# Nanobody replacements against a type 12 methyltransferase

Target, methyltransferase type 12 from Paracoccaceae: MREFGLFLGQMIRKPAQVSALAPSSRHLARALAEPIGPQTGLVAEFGPGTGTITRAILDRGLPPENLTLFELNPVFARRLHSRFPGVRVENRPAQDIGTAGLSGLDAVISGLPLLSMNEQLQHAILSAAFQALKPGGIFVQFTYGPRPPLAHGLQHELGLEVRRGPQVLLNMPPARVYHYHRISAQAPRAA

Starting nanobody: QVQLVESGGGMVQPGGSLRLSCAASGFTFSSYFMSWVRRAPGKGPEWVSTIINKGGSDDYADSVKGRFTISRDNAKNTLYLQMNSLKPEDTALYYCAKVSPGFEPPPDYWGQGTQVTVSS

Predicted complex (target, then binder):
Amino acid sequence: MREFGLFLGQMIRKPAQVSALAPSSRHLARALAEPIGPQTGLVAEFGPGTGTITRAILDRGLPPENLTLFELNPVFARRLHSRFPGVRVENRPAQDIGTAGLSGLDAVISGLPLLSMNEQLQHAILSAAFQALKPGGIFVQFTYGPRPPLAHGLQHELGLEVRRGPQVLLNMPPARVYHYHRISAQAPRAA
Amino acid sequence: QVQLVESGGGMVQPGGSLRLSCAASGFTFSSYFMSWVRRAPGKGPEWVSTIINKGGSDDYADSVKGRFTISRDNAKNTLYLQMNSLKPEDTALYYCAKVSPGFEPPPDYWGQGTQVTVSS
Repeated sequence: MREFGLFLGQMIRKPAQVSALAPSSRHLARALAEPIGPQTGLVAEFGPGTGTITRAILDRGLPPENLTLFELNPVFARRLHSRFPGVRVENRPAQDIGTAGLSGLDAVISGLPLLSMNEQLQHAILSAAFQALKPGGIFVQFTYGPRPPLAHGLQHELGLEVRRGPQVLLNMPPARVYHYHRISAQAPRAA
Repeated sequence: QVQLVESGGGMVQPGGSLRLSCAASGFTFSSYFMSWVRRAPGKGPEWVSTIINKGGSDDYADSVKGRFTISRDNAKNTLYLQMNSLKPEDTALYYCAKVSPGFEPPPDYWGQGTQVTVSS
């Protein structure tokens, strides 16, 4: 009776199937937060949304006063501010991190959909992040794809190297975490 | 509204080939990663393959590497899965799925699926 609505090619959410295909994002959030610890200095998070990554970062022992969130959606920003006492919340684009007065960061953790952004926006975000990071600071990003999310030319232009972090197999599709660093300016010792 | 319609399934002998198609509508297809997921009888869903929004970069479950090839035609809003050297364990209902690019996307959409049966 009510089942023939499903055969018209319209997607109807099937709660059991959707539940089985939407694995816990807590595993990915923990993987993104892995470099953070109690001795970590200043950290920024880009695109925190509802705060699953934010909680993972704080669970690593980071003092809340060391964490600043950049959230463009004002509804999410207000909820984050009330949910995480002591955490600074900026209702501003991620590329405004320098204008917000942040510098000397140990890490930037990104929940942004970087690969769906054009290269000009990717450049603006990554340039601002690395200007705010310490020389040895790290930019942490995920993707559902098999390769690092930053375009090759842009990575080279910004002088960045990338290392693979954890693969999160419990996520569907599997997610991969990548850590971006500035390429060292120091010559190799044998050179 | 999002619609994903899989086709191209059927019965095939071990070692055979099939090509699955997924017709997409109701969203900007070229902005999203797309995946194939399968559900074998009595088992939970299993991820098969993912392709990035522009194509040219893809990933596969270990169980299908070297045998399956994901592709997309963004001009036709169509996702494909070429399945070669099929085995009885590939028997499943195959779904295409729209992958939201962000960390906390809403639940994604997937179609009704197309049945692939590999048997003598």

The target site includes a largely hydrophobic patch around L28, I53 and F142, the neighboring hydroxyls of T50 and T52, and loops carrying Y144 and M172–P174. Numbering runs sequentially along each chain, without an antibody scheme.

All structures and binding effects here are computed, and none has been tested experimentally. Each step makes one replacement in the reference, the best design so far.

## Step 1: D59→I

Binder D59, in CDR2, touches target P146 and forms a salt bridge with R176. Does D59→I reduce the binder's hold?

Prediction: No, the hold is about the same, and the reference stays. Isoleucine only grazes target Y144, suggesting that the salt bridge is dispensable.

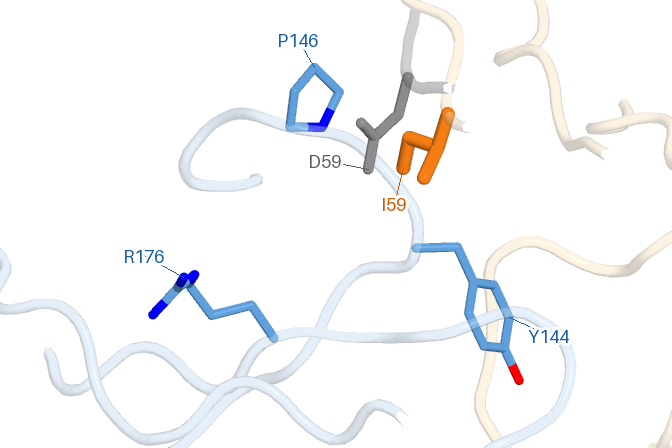
D59→I, with the old side chain gray, the new one orange, and target Y144, P146 and R176 blue. The close-ups each come from a single predicted structure, whose polar contacts are dashed; a bond that most other predictions lack is treated as absent in the text.

## Step 2: E104→I

Binder E104, in CDR3, hydrogen-bonds to target T50 and T52, including their backbones. Should I expect E104→I to boost binding?

Prediction: No, expect a steep decline. No reliable bound arrangement emerges, perhaps because a hydrocarbon side chain cannot accept those hydrogen bonds.

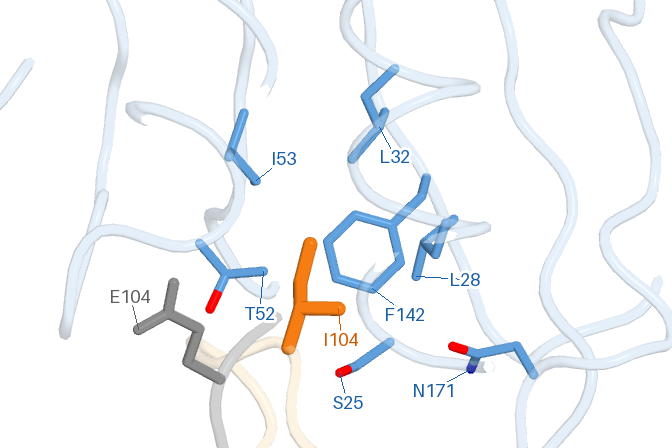
E104→I with target S25, T52 and I53.

## Step 3: F33→S

Binder F33, in CDR1, rests against target L115 and Y144. Would you expect F33→S to help engagement?

Prediction: No, it should hinder engagement. The binder's placement becomes uncertain; serine is probably too small and polar to cover this hydrophobic surface.

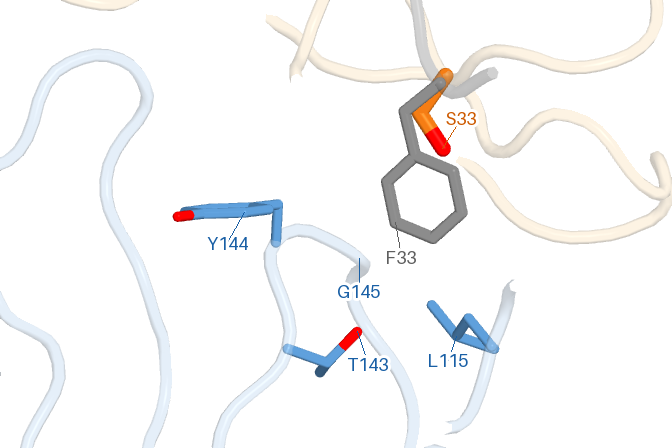
F33→S with target L115 and Y144.

## Step 4: P107→L

Binder P107, in CDR3, has no consistent target contact. Does P107→L loosen the hold?

Prediction: No, the hold becomes much firmer, and this variant becomes the reference. Leucine lies against target M172 and P173, plausibly burying their nonpolar surface. The binder shifts, and its F103 gains a backbone hydrogen bond to target Y144.

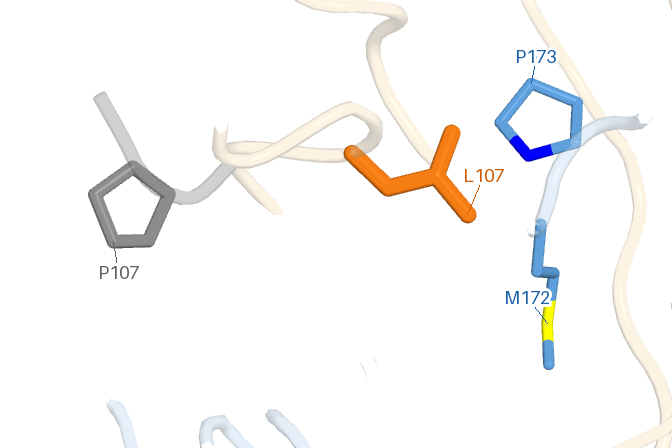
P107→L with target M172 and P173, the old binder overlaid on the new pose.

## Step 5: E104→H

Binder E104 now touches target S25 and hydrogen-bonds to T52. Should I expect E104→H to boost binding?

Prediction: No, expect a decline. Histidine bonds to target S25 instead, and the shifted binder loses the hydrogen bond from its G102 backbone to target Y144. Glutamate seems better suited to this polar spot.

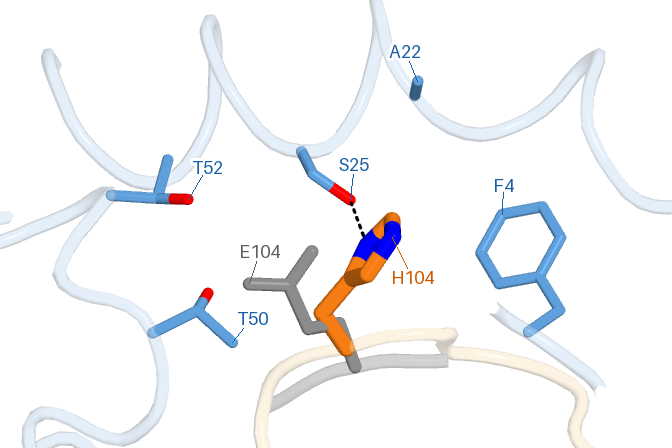
E104→H with target S25, T50 and T52.

## Step 6: S35→D

Binder S35, in CDR1, lightly brushes target P173. Would you expect S35→D to help engagement?

Prediction: No, it should hinder engagement severely. The binder finds no dependable placement, possibly because burying a charge beside a nonpolar proline is costly.

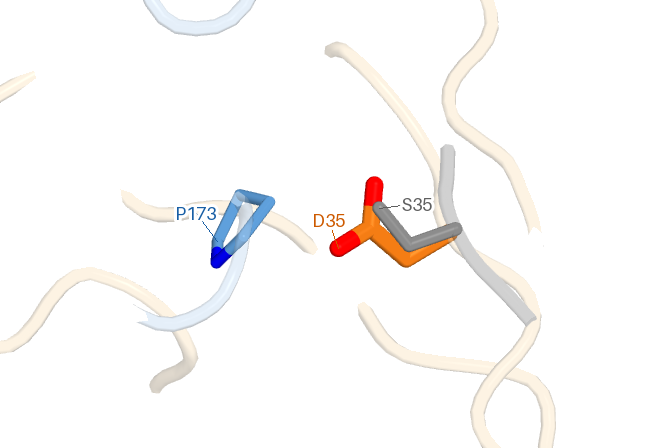
S35→D with target P173.

## Step 7: F103→P

Binder F103, in CDR3, contacts target S25, L28, A29, L32, T52, I53 and F142, while its backbone bonds to Y144. Does F103→P reduce the hold?

Prediction: No, the hold is essentially unaffected, and the reference stays. In a shifted pose, proline retains target I53, F142 and the backbone bond. The contacts do not explain why losing so much packing costs so little.

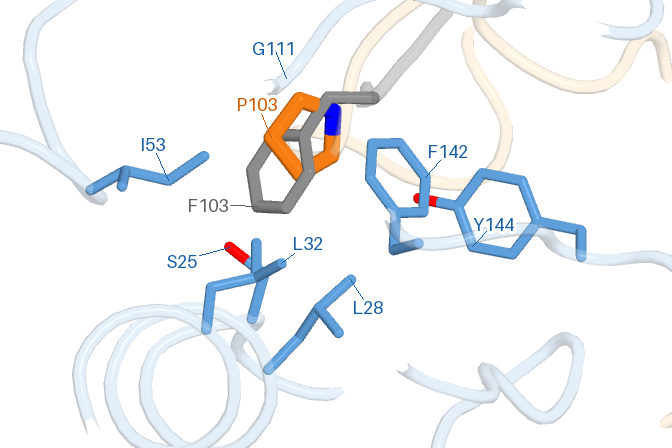
F103→P with target L28, I53, F142 and Y144.

## Step 8: T50→V

The binder's own T50, in CDR2, grazes target Y144 and P173. Should I expect T50→V to boost binding?

Prediction: No, expect a decline. Valine skims only target Y144, and the binder shifts, losing its salt bridge to target R176. Since valine is close to threonine in size, the hydroxyl may matter.

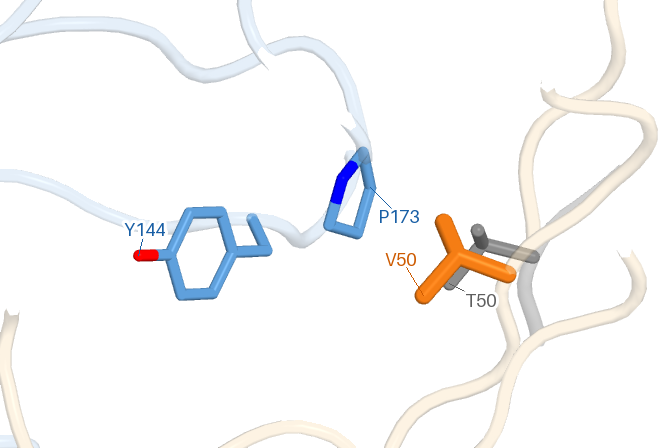
Binder T50→V with target Y144 and P173.

## Step 9: V99→N

Binder V99, in CDR3, sits against target Y144. Would you expect V99→N to help engagement?

Prediction: No, it should hinder engagement greatly. Asparagine makes only glancing contact with target Y144 and P173, the pose moves, and binder G102 loses its backbone bond. A polar amide probably suits the aromatic ring less well than valine does.

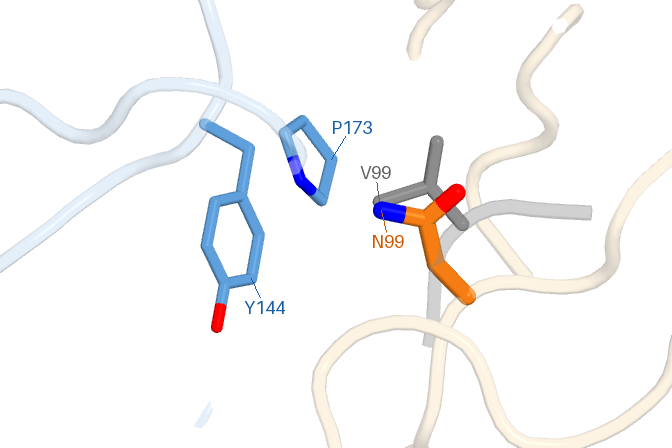
V99→N with target Y144 and P173.

## Step 10: D59→W

Binder D59 touches target P146 and pairs with R176. Does D59→W weaken the hold?

Prediction: Yes, the hold is reduced. Tryptophan covers target Y144, G145 and P146 and bonds to the Y144 backbone, but the binder moves and its F103 loses its backbone bond. Because isoleucine is tolerated here, bulk is a likelier cause than the missing salt bridge.

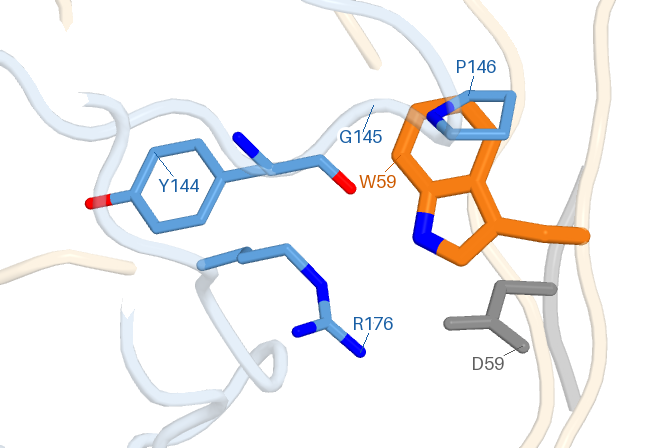
D59→W with target Y144, G145, P146 and R176.

## Step 11: T50→F

Binder T50 makes only light contact with target Y144 and P173. Should I expect T50→F to boost binding?

Prediction: No, expect a large decline. The ring presses against target Y144, G145 and P173. In the altered pose, binder F33 trades target Y144 and G145 for S116, and binder G102 loses its backbone bond. The added bulk appears to displace useful contacts.

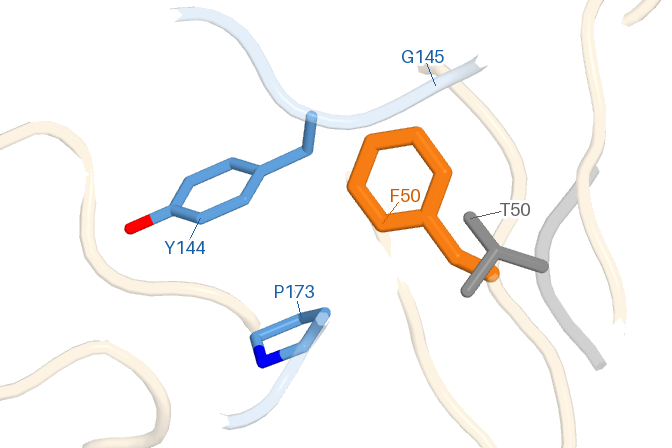
Binder T50→F with target Y144, G145 and P173.

## Step 12: P106→T

Binder P106, in CDR3, leans on target Y144. Would you expect P106→T to help engagement?

Prediction: No, it should hinder engagement severely. The pose shifts, although threonine keeps target Y144 and adds a hydrogen bond to the M172 backbone. Contacts alone do not explain the drop; proline's rigidity may shape the loop.

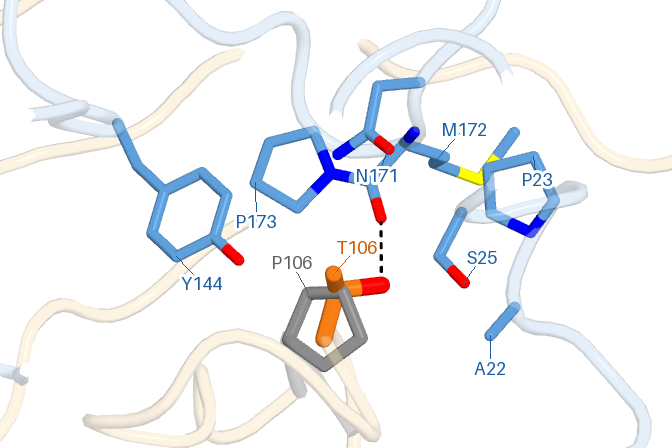
P106→T with target Y144, M172 and P173.

## Step 13: I52→F

Binder I52, in CDR2, just reaches target P146 and R147. Does I52→F reduce the hold?

Prediction: Yes, the hold is reduced. Phenylalanine settles against target G145 and P146, but accommodating the ring may push the binder into a less favorable position.

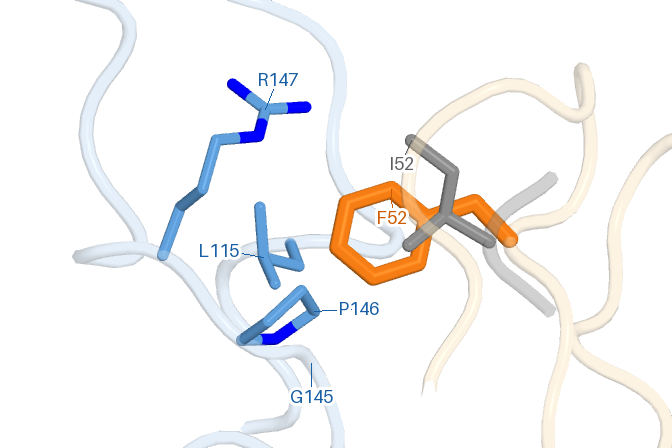
I52→F with target G145, P146 and R147.

## Step 14: P105→N

Binder P105, in CDR3, makes no lasting contact with the target. Should I expect P105→N to boost binding?

Prediction: Yes, a boost is likely, and N105 joins L107 in the reference. Asparagine only brushes target A22, but the pose adjusts and binder P106 gains contact with target P173. The benefit may be indirect, arising from a less constrained backbone.

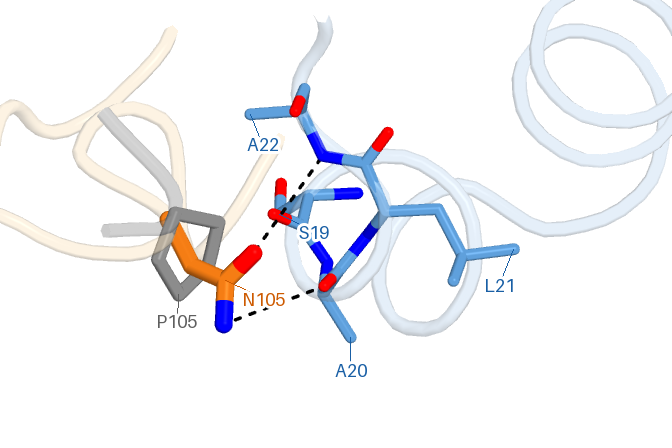
P105→N with target S19–A22.

## Step 15: L107→V

Binder L107 lies against target M172 and P173. Would you expect L107→V to help engagement?

Prediction: No, it should hinder engagement. Valine only skims target K14, M172 and P173, and binder E104 loses its bond to target T52. Leucine's extra reach seems to matter, since both proline and valine fare worse.

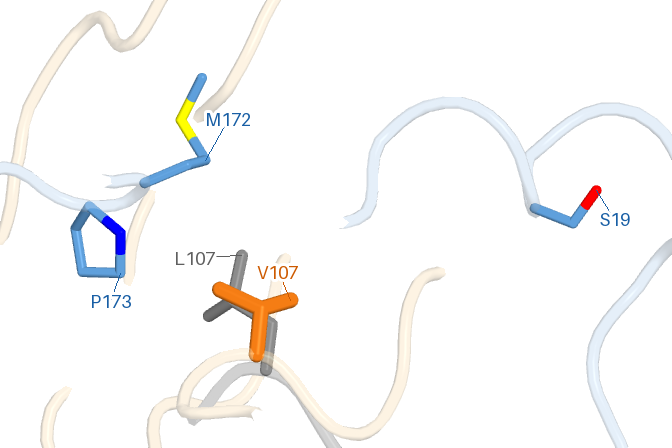
L107→V with target M172 and P173.

## Step 16: F103→I

Binder F103 spans the target's hydrophobic patch and bonds through its backbone to target Y144. Does F103→I loosen the hold?

Prediction: No, the hold is about the same, and the reference stays. Isoleucine keeps target S25, L28, A29, I53 and F142 but lacks the backbone bond. As with proline, a smaller nonpolar side chain seems sufficient.

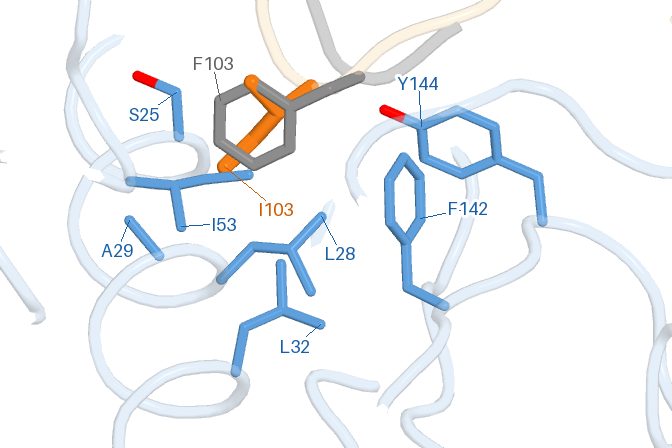
F103→I with target L28, I53, F142 and Y144.

## What this target wants from a binder

The best design carries P107→L and P105→N and is predicted to bind far better than the start.

Final nanobody: QVQLVESGGGMVQPGGSLRLSCAASGFTFSSYFMSWVRRAPGKGPEWVSTIINKGGSDDYADSVKGRFTISRDNAKNTLYLQMNSLKPEDTALYYCAKVSPGFENPLDYWGQGTQVTVSS

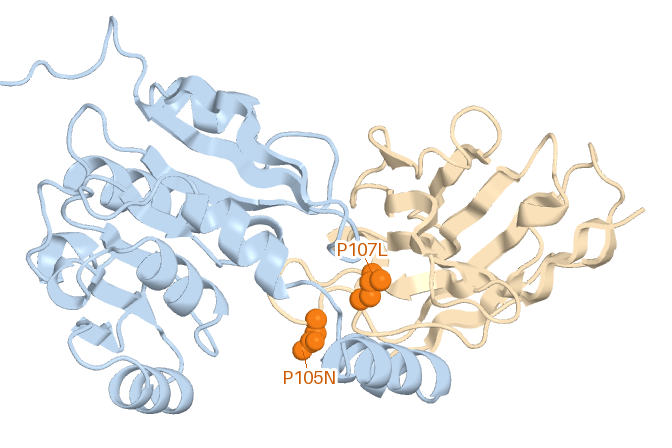
The final complex, with the target pale blue, the binder pale orange, and the replaced side chains N105 and L107 as orange spheres.

The predictions favor nonpolar coverage of the target's Y144 and M172–P174 loops. Binder F33, V99 and P106 surround target Y144, while leucine at binder position 107 joins framework W47 against target M172 and P173. Glutamate is preferred at binder position 104, where it hydrogen-bonds to target T50 and T52.

Elsewhere in the binder, asparagine is favored over proline at 105, whereas proline is favored over threonine at 106. Position 103 accepts phenylalanine, isoleucine or proline, all of which reach target I53 and F142, and the salt bridge from binder D59 appears optional.

The predictions discourage polar replacements at binder positions 33 and 99, a negative charge at 35, valine in place of threonine at 50, and aromatic bulk at 50, 52 or 59. Those larger rings add local contacts, yet each shifts the binder and lowers predicted binding.